# A minibinder for a stress-response A/B barrel protein

The target is a stress-response A/B barrel domain-containing protein from Bacillota, or possibly one domain of it. The site combines helices and loops, with hydrophobic side chains alongside polar and charged ones.

Target sequence: MKHIVLIKLKERTEENQSAVAGILKKMNVLTIPYVHSFYVGEDFLNSDRSYDVLLEVDLDKNDLEKYASNPFHLMIKKEFAPYMDHSVTIDVD

Starting design, a 63-residue minibinder: SSARRVRASEAELRRLAGYLRRLLRYGREEGEEAYRAAVENVEAVYELVGDQAPRLRRLIAAQ

Here is the predicted structure of the unmutated complex.
């Protein structure tokens, strides 16, 4: 399954997008071993409807709760929290 | 999906060691339960890298 997060920043700048993307990229299949893959994207359009940074996590549905409470994931969330205004999620097959 | 192994380069192992050392520090600062969870994550990484685990363990301890 795919767990997809769209992050809206307090201040949309290329520097802030790059900083948050760099923080998110510390999450990988080596740091959180039961995840199949991570993808991180930086929005380029910057429209009124745009979000700023994408995180896509590919994992088994049964690992979702374990991922949500994973200590490396929580540490990473704390690291980018000062940049974040809010986020939204979708979970799909 | 199932049990798998990943072969890391020396540069990747050093970067990973830095991240895992930060994770262990984070766990200690957050409390005993968070530290146990951090240790469990590190142990899962040792299993993933297989025979590179002794090298990774030394890199974590050296930093």
């Amino acid at each position: 399954m795919k767990h997809i997060v769209l992050i809206k920043l307090k201040e949309r700048t290329e520097e802030n997008q790059s900083a948050v993307a760099g923080i998110l990229k510390k999450m990988n299949v080596l740091t959180i071993p039961y995840v199949h893959s991570f993808y991180v994207g930086e929005d380029f359009l910057n429209s009124d409807r745009s979000y700023d940074v994408l995180l896509e996590v590919d994992l088994d549905k049964n690992d979702l709760e374990k991922y949500a409470s994973n200590p490396f994931h929580l540490m990473i969330k704390k690291e980018f929290a000062p940049y974040m205004d809010h986020s939204v999620t979708i979970d799909v097959d | 999906s199932s049990a798998r192994r990943v072969r890391a380069s020396e540069a990747e192992l050093r970067r990973l060691a830095g991240y895992l050392r930060r994770l262990l520090r984070y766990g200690r600062e957050e409390g005993e339960e968070a530290y146990r969870a951090a240790v469990e994550n590190v142990e899962a990484v040792y299993e993933l890298v297989g025979d590179q685990a002794p090298r990774l363990r030394r890199l974590i301890a050296a930093q």

The binder's first helix faces target Lys26, Leu30, Thr31 and the helical stretch from Pro71 to Lys78. Its second helix meets the target loop from Leu30 to Pro33, along with Asn70 and Pro71.

All structures and effects on binding here are computed predictions, not laboratory measurements. Each trial makes one replacement in the reference, meaning the best design so far, and is compared with it.

## The second helix and the edge near target Lys78

Asn41Gln is worth a look, because it is predicted to impair binding severely. Binder Asn41, on the second helix, hydrogen bonds to target Asn70 and the backbone of target Thr31, linking two loops. Glutamine keeps the amide but adds a methylene, and the binder can no longer be placed reliably. The link probably depends on asparagine's exact reach.

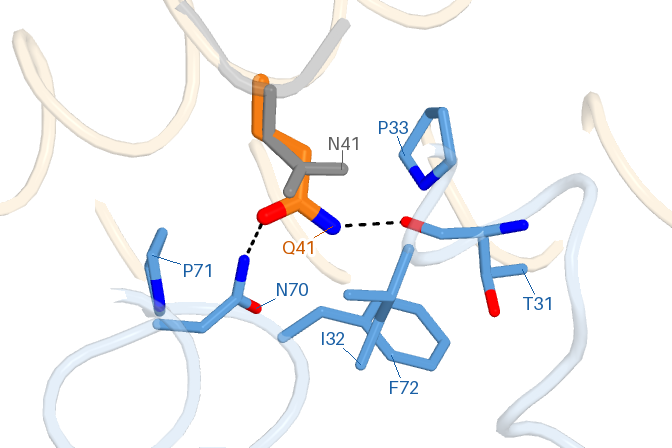
Asn41Gln, with the old side chain in gray, the new one in orange and target residues, including Thr31 and Asn70, in blue. Throughout, dashed lines are the polar contacts of just the one model drawn; only those that persist from model to model count as bonds in the text.

In the Ala38Gly variant, predicted recognition of the target is poorer than in the reference. This second-helix position only grazes target Pro71 with either residue, and binder Arg4 even gains a hydrogen bond to the backbone of target Pro33. The contacts do not explain the loss, though glycine's flexibility may weaken the helix.

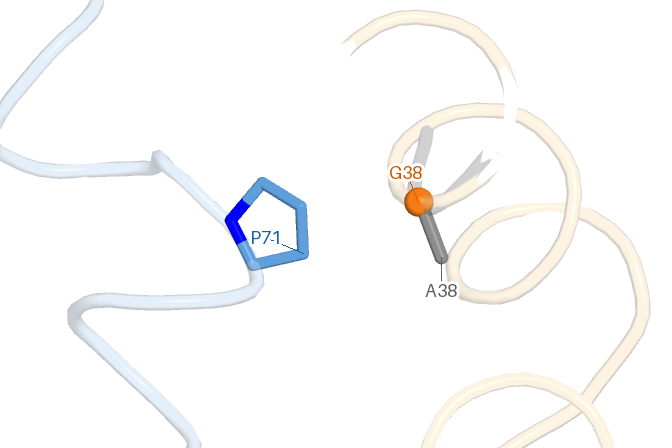
Ala38Gly beside target Pro71.

Seemingly, the Glu30Phe variant's modelled affinity is far lower than that of the reference. Binder Glu30, on the first helix, forms a salt bridge with target Lys78. Phenylalanine puts a bulky, uncharged ring in place of the carboxylate, and no dependable bound arrangement emerges. Both the lost charge pair and the added bulk may contribute.

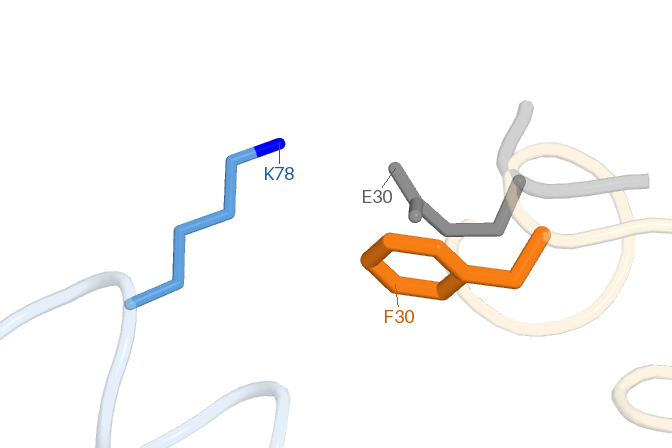
Glu30Phe beside target Lys78.

The modelled interface after Asn41Tyr is plausibly much less stable. The binder's position becomes uncertain, so no new contacts can be described. Tyrosine can hydrogen bond, but its hydroxyl lies beyond a rigid ring, probably too far out to reproduce asparagine's bonds to target Thr31 and Asn70.

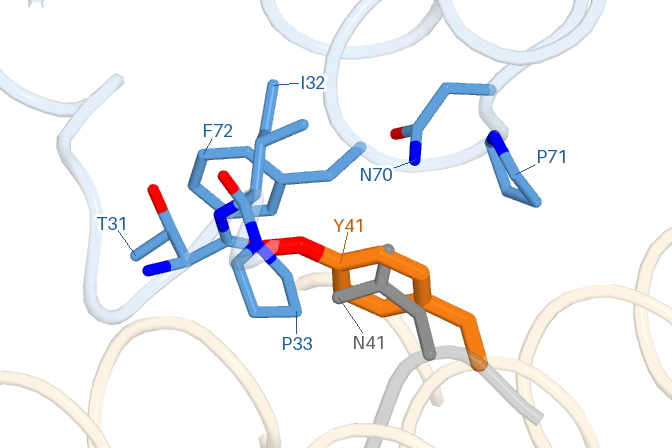
Asn41Tyr among target Thr31, Pro33, Asn70 and Pro71.

## The binder's loop and first helix

Once Ala8Val is made, the binder is expected to grip the target more tightly than the reference does. Alanine at this loop position has no consistent target contact, whereas valine rests against target Leu30. Its extra methyl groups likely cover more of a hydrophobic side chain already met by binder Val6, Leu16 and Leu48. Ala8Val is carried forward in the new reference.

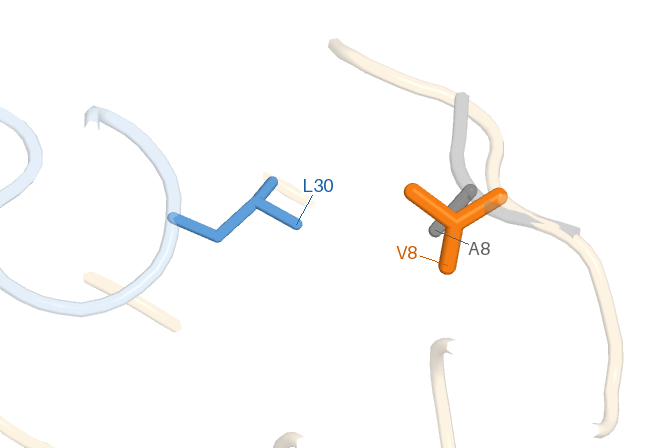
Ala8Val beside target Leu30.

Arg14Glu is worth a look, because it leaves predicted binding about where it was despite reversing a charge. Neither residue at this first-helix position keeps in touch with the target, which probably explains the indifference. The reference retains Arg14.

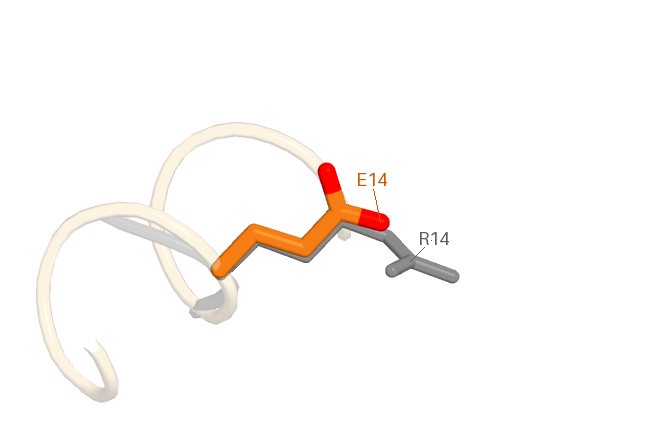
Arg14Glu, with no target residue near enough to be drawn.

In the Leu16Ile variant, computed recognition of the target falls below that of the reference. Binder Leu16, on the first helix, lies against target Leu30 and Thr31, while isoleucine keeps only Leu30. The two side chains are equal in size, so the likely cause is shape: isoleucine branches nearer the backbone.

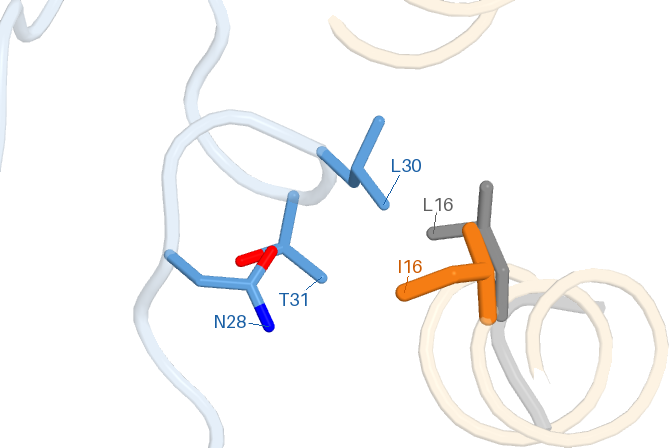
Leu16Ile with target Asn28, Leu30 and Thr31.

## Around target Pro71

The Tyr26Leu variant's predicted affinity appears far lower than that of the reference. In the reference, Tyr26 on the binder's first helix spreads across target Pro71, Leu74 and Met75. With leucine, the binder has no clearly defined placement. Hydrophobic character alone seems insufficient on a patch that suits a broad ring.

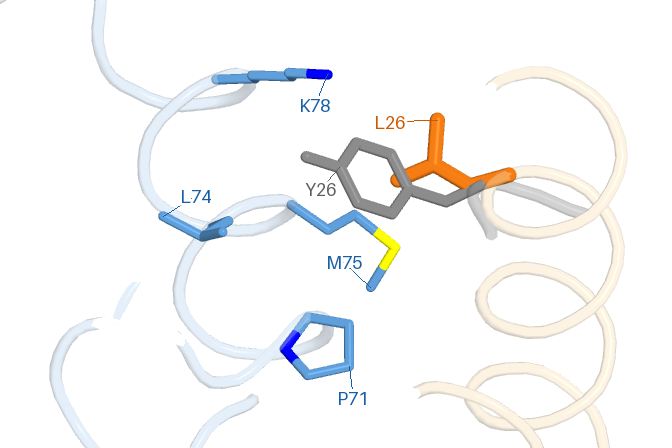
Tyr26Leu facing target Pro71, Leu74, Met75 and Lys78.

After Asn41Trp, the computed interface is plausibly far less stable. Tryptophan keeps the hydrogen bond to the backbone of target Thr31 and presses against target Thr31, Pro33, Tyr34, Asn70 and Pro71. However, the hydrogen bond to Asn70 disappears, binder Ala44 and Val45 leave target Pro33, and binder Val6 leaves target Leu30. The large ring may win its contacts by wedging its neighbours away.

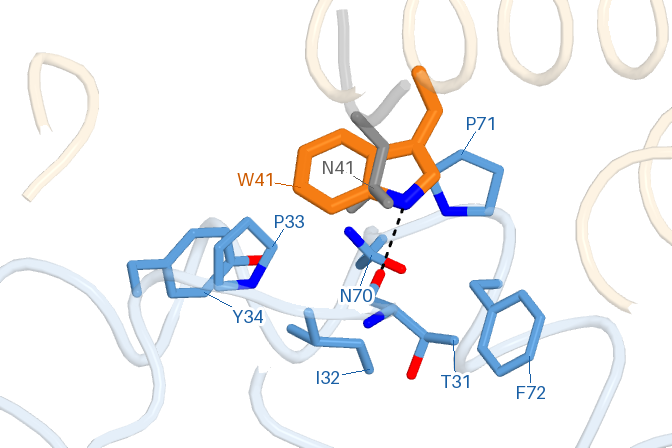
Asn41Trp among target Thr31, Pro33, Tyr34, Asn70 and Pro71.

Once Tyr26Lys is made, the binder is predicted to hold the target much more loosely than the reference does. Lysine still meets target Met75 but gives up Pro71 and Leu74, and it brings a positive charge close to target Lys78. Repulsion probably compounds the loss of hydrophobic cover.

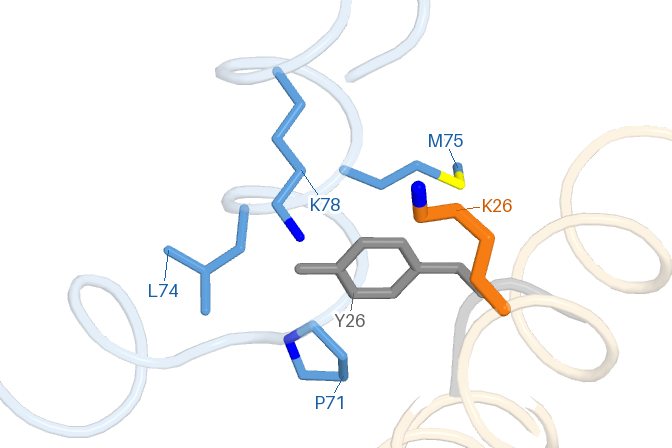
Tyr26Lys facing target Pro71, Leu74, Met75 and Lys78.

Leu23Val merits a look, because it weakens predicted binding. Both leucine and valine at this first-helix position touch target Pro71 and Phe72, and the only contact lost is elsewhere, between binder Val6 and target Leu30. The local contacts therefore explain little. The shorter valine may fill the space less well, and it is generally less suited to helices.

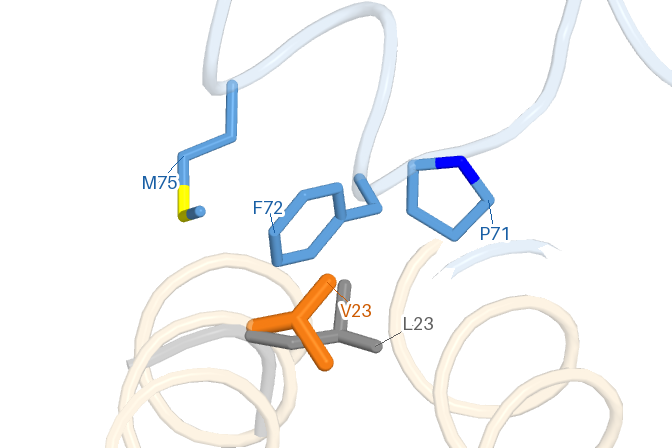
Leu23Val with target Pro71, Phe72 and Met75.

## The target's Leu30 to Pro33 loop and nearby helices

In the Tyr19Val variant, predicted recognition of the target is far poorer than in the reference. Binder Tyr19 extends from the first helix to target Lys26, Thr31 and Phe72. Valine yields no trustworthy model of the complex, perhaps because it is too short to span these separate parts of the target.

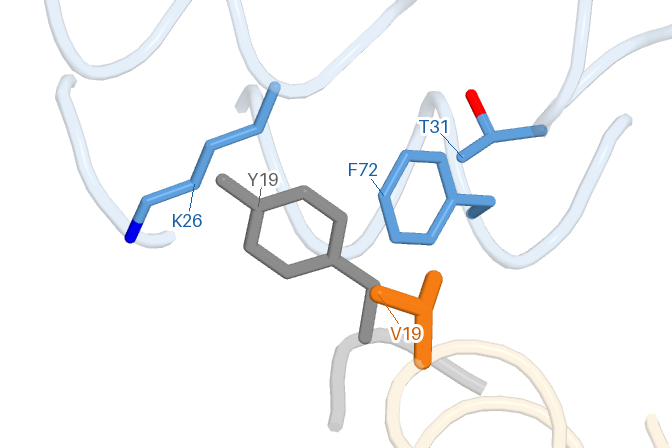
Tyr19Val with target Lys26, Thr31 and Phe72.

Seemingly, the Val45Leu variant's computed affinity is much lower than that of the reference. Binder Val45, on the second helix, sits against target Pro33. Leucine keeps that contact and reaches target Leu30 too, but binder Val6 loses Leu30 and binder Ala44 loses Pro33. The longer side chain may crowd a surface that its neighbours already cover.

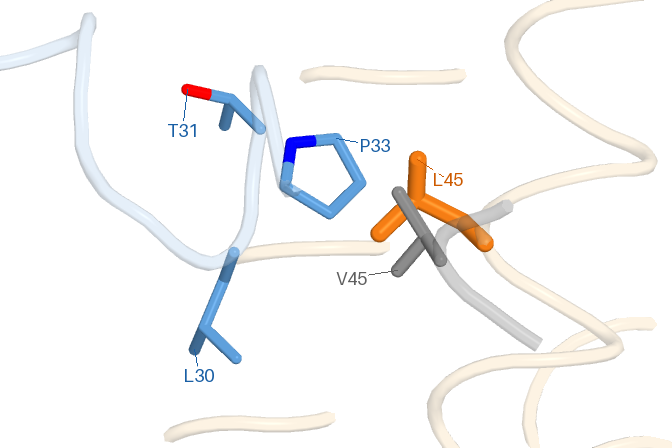
Val45Leu with target Leu30, Thr31 and Pro33.

The predicted interface after Tyr26Met is plausibly less stable. Methionine retains target Met75 but loses Pro71 and Leu74. The setback is smaller than with leucine or lysine, possibly because methionine is more flexible than the former and lacks the charge of the latter. It still does not cover the patch as the ring does.

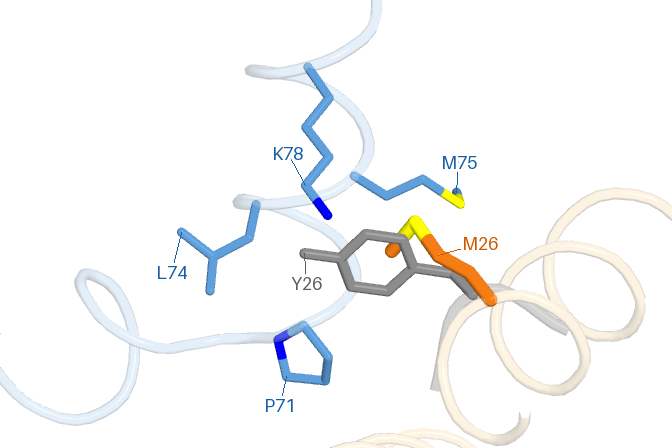
Tyr26Met facing target Pro71, Leu74, Met75 and Lys78.

With Glu30Arg in place, the binder is expected to grip the target more loosely than the reference does. The salt bridge to target Lys78 gives way to neighbouring positive charges. Arginine nevertheless costs less than phenylalanine, which suggests that a flexible, polar side chain is easier to accommodate here even when its charge is unfavorable.

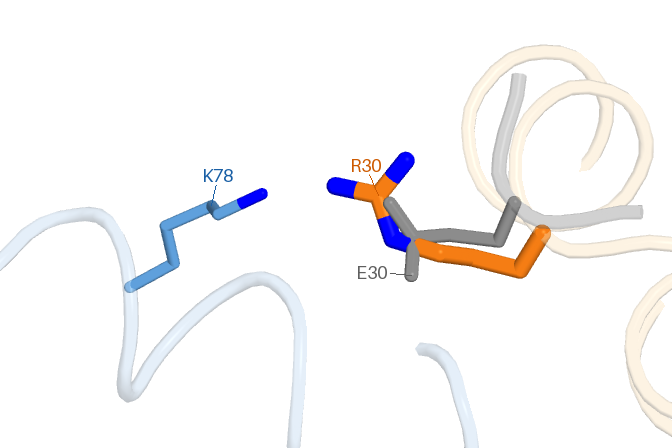
Glu30Arg beside target Lys78.

Tyr19Leu is worth a look, because it improves predicted binding. Leucine meets target Lys26, Thr31 and Phe72 just as tyrosine does, so the contact partners alone do not explain the gain. Leucine may have the reach that valine lacks while fitting more neatly than the ring. Tyr19Leu joins Ala8Val in the reference.

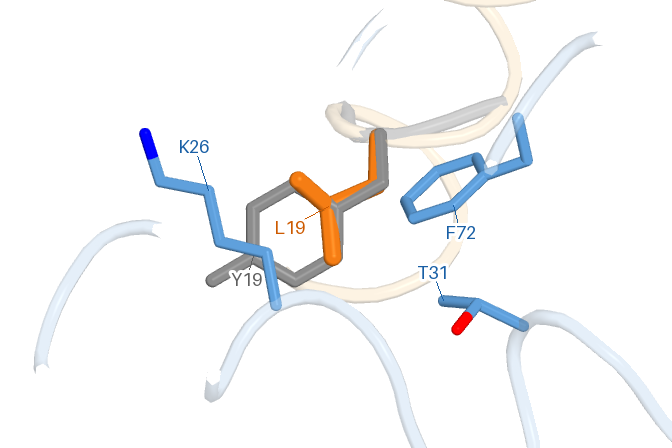
Tyr19Leu with target Lys26, Thr31 and Phe72.

In the Val45Pro variant, modelled recognition of the target is poorer than in the reference. Proline still touches target Pro33, and binder Asn41 gains contact with target Pro71. However, binder Val6 parts from target Leu30, and binder Tyr26 from target Pro71 and Leu74. Proline lacks the backbone hydrogen that helices use for bonding, so it may distort the second helix and shift the whole binder.

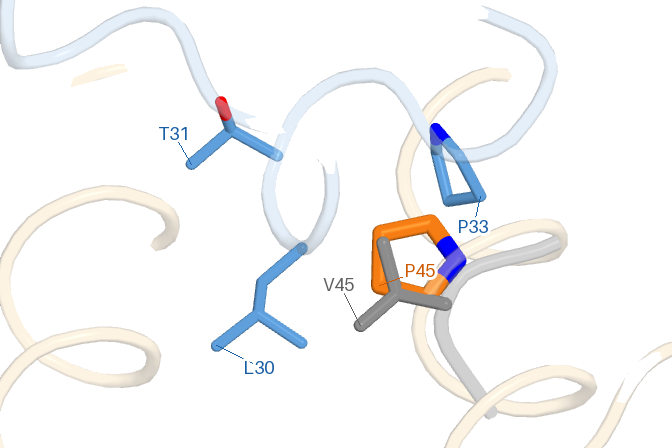
Val45Pro with target Leu30, Thr31 and Pro33.

The Arg22Glu variant's predicted affinity appears higher than that of the reference. Binder Arg22, on the first helix, forms a salt bridge with target Glu79 but lies near the positive target Lys26. Glutamate reverses this arrangement, pairing with Lys26 while sitting near the negative Glu79, and both residues touch target Met75. The Lys26 pairing may be the more valuable, since the gain comes even though binder Val6, Tyr26 and Ala44 lose contact with target Leu30, Pro71 and Pro33, respectively. Arg22Glu is carried forward.

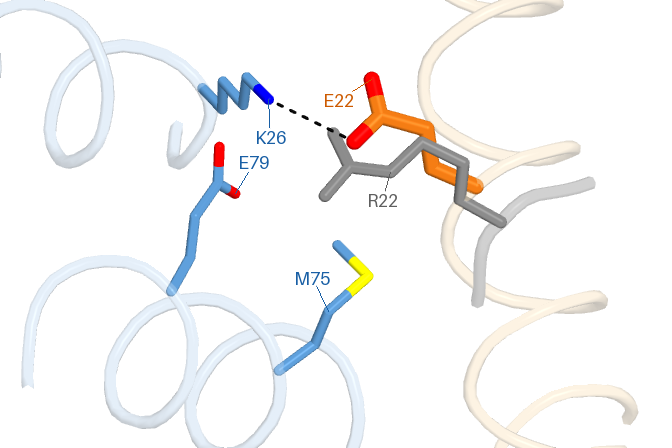
Arg22Glu with target Lys26, Met75 and Glu79.

## The whole interface

The best design overall combines Ala8Val, Tyr19Leu and Arg22Glu. It is predicted to bind far better than the starting design, and its interface is modelled with confidence.

Final sequence: SSARRVRVSEAELRRLAGLLRELLRYGREEGEEAYRAAVENVEAVYELVGDQAPRLRRLIAAQ

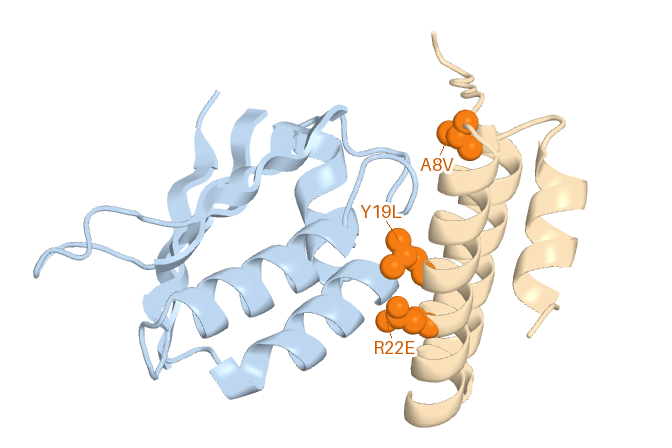
The final complex, with the target in pale blue, the binder in pale orange and the side chains changed by Ala8Val, Tyr19Leu and Arg22Glu as orange spheres.

The predictions favor a closely fitted hydrophobic face with a short polar anchor. That anchor is binder Asn41, which hydrogen bonds to target Asn70 and the Thr31 backbone, and every larger residue tried there fares far worse. On the binder's first helix, leucines at 16, 19 and 23 together cover target Lys26, Leu30, Thr31, Pro71 and Phe72, while position 26 does best with tyrosine's broad ring over target Leu74 and Met75. Valines at binder positions 8 and 45 suit target Leu30 and Pro33, respectively. Binder Leu48 rests on the same loop and binder Arg4 hydrogen bonds to its backbone, though neither is tested by a replacement.

For charge, the predictions favor glutamates at binder positions 22 and 30, opposite target Lys26 and Lys78. They disfavor positive side chains near those lysines, extra bulk at binder positions 41 and 45, and an aromatic ring at 30. They also weigh against branching close to the backbone at 16, 19 and 23, and against glycine at 38 or proline at 45 in the second helix.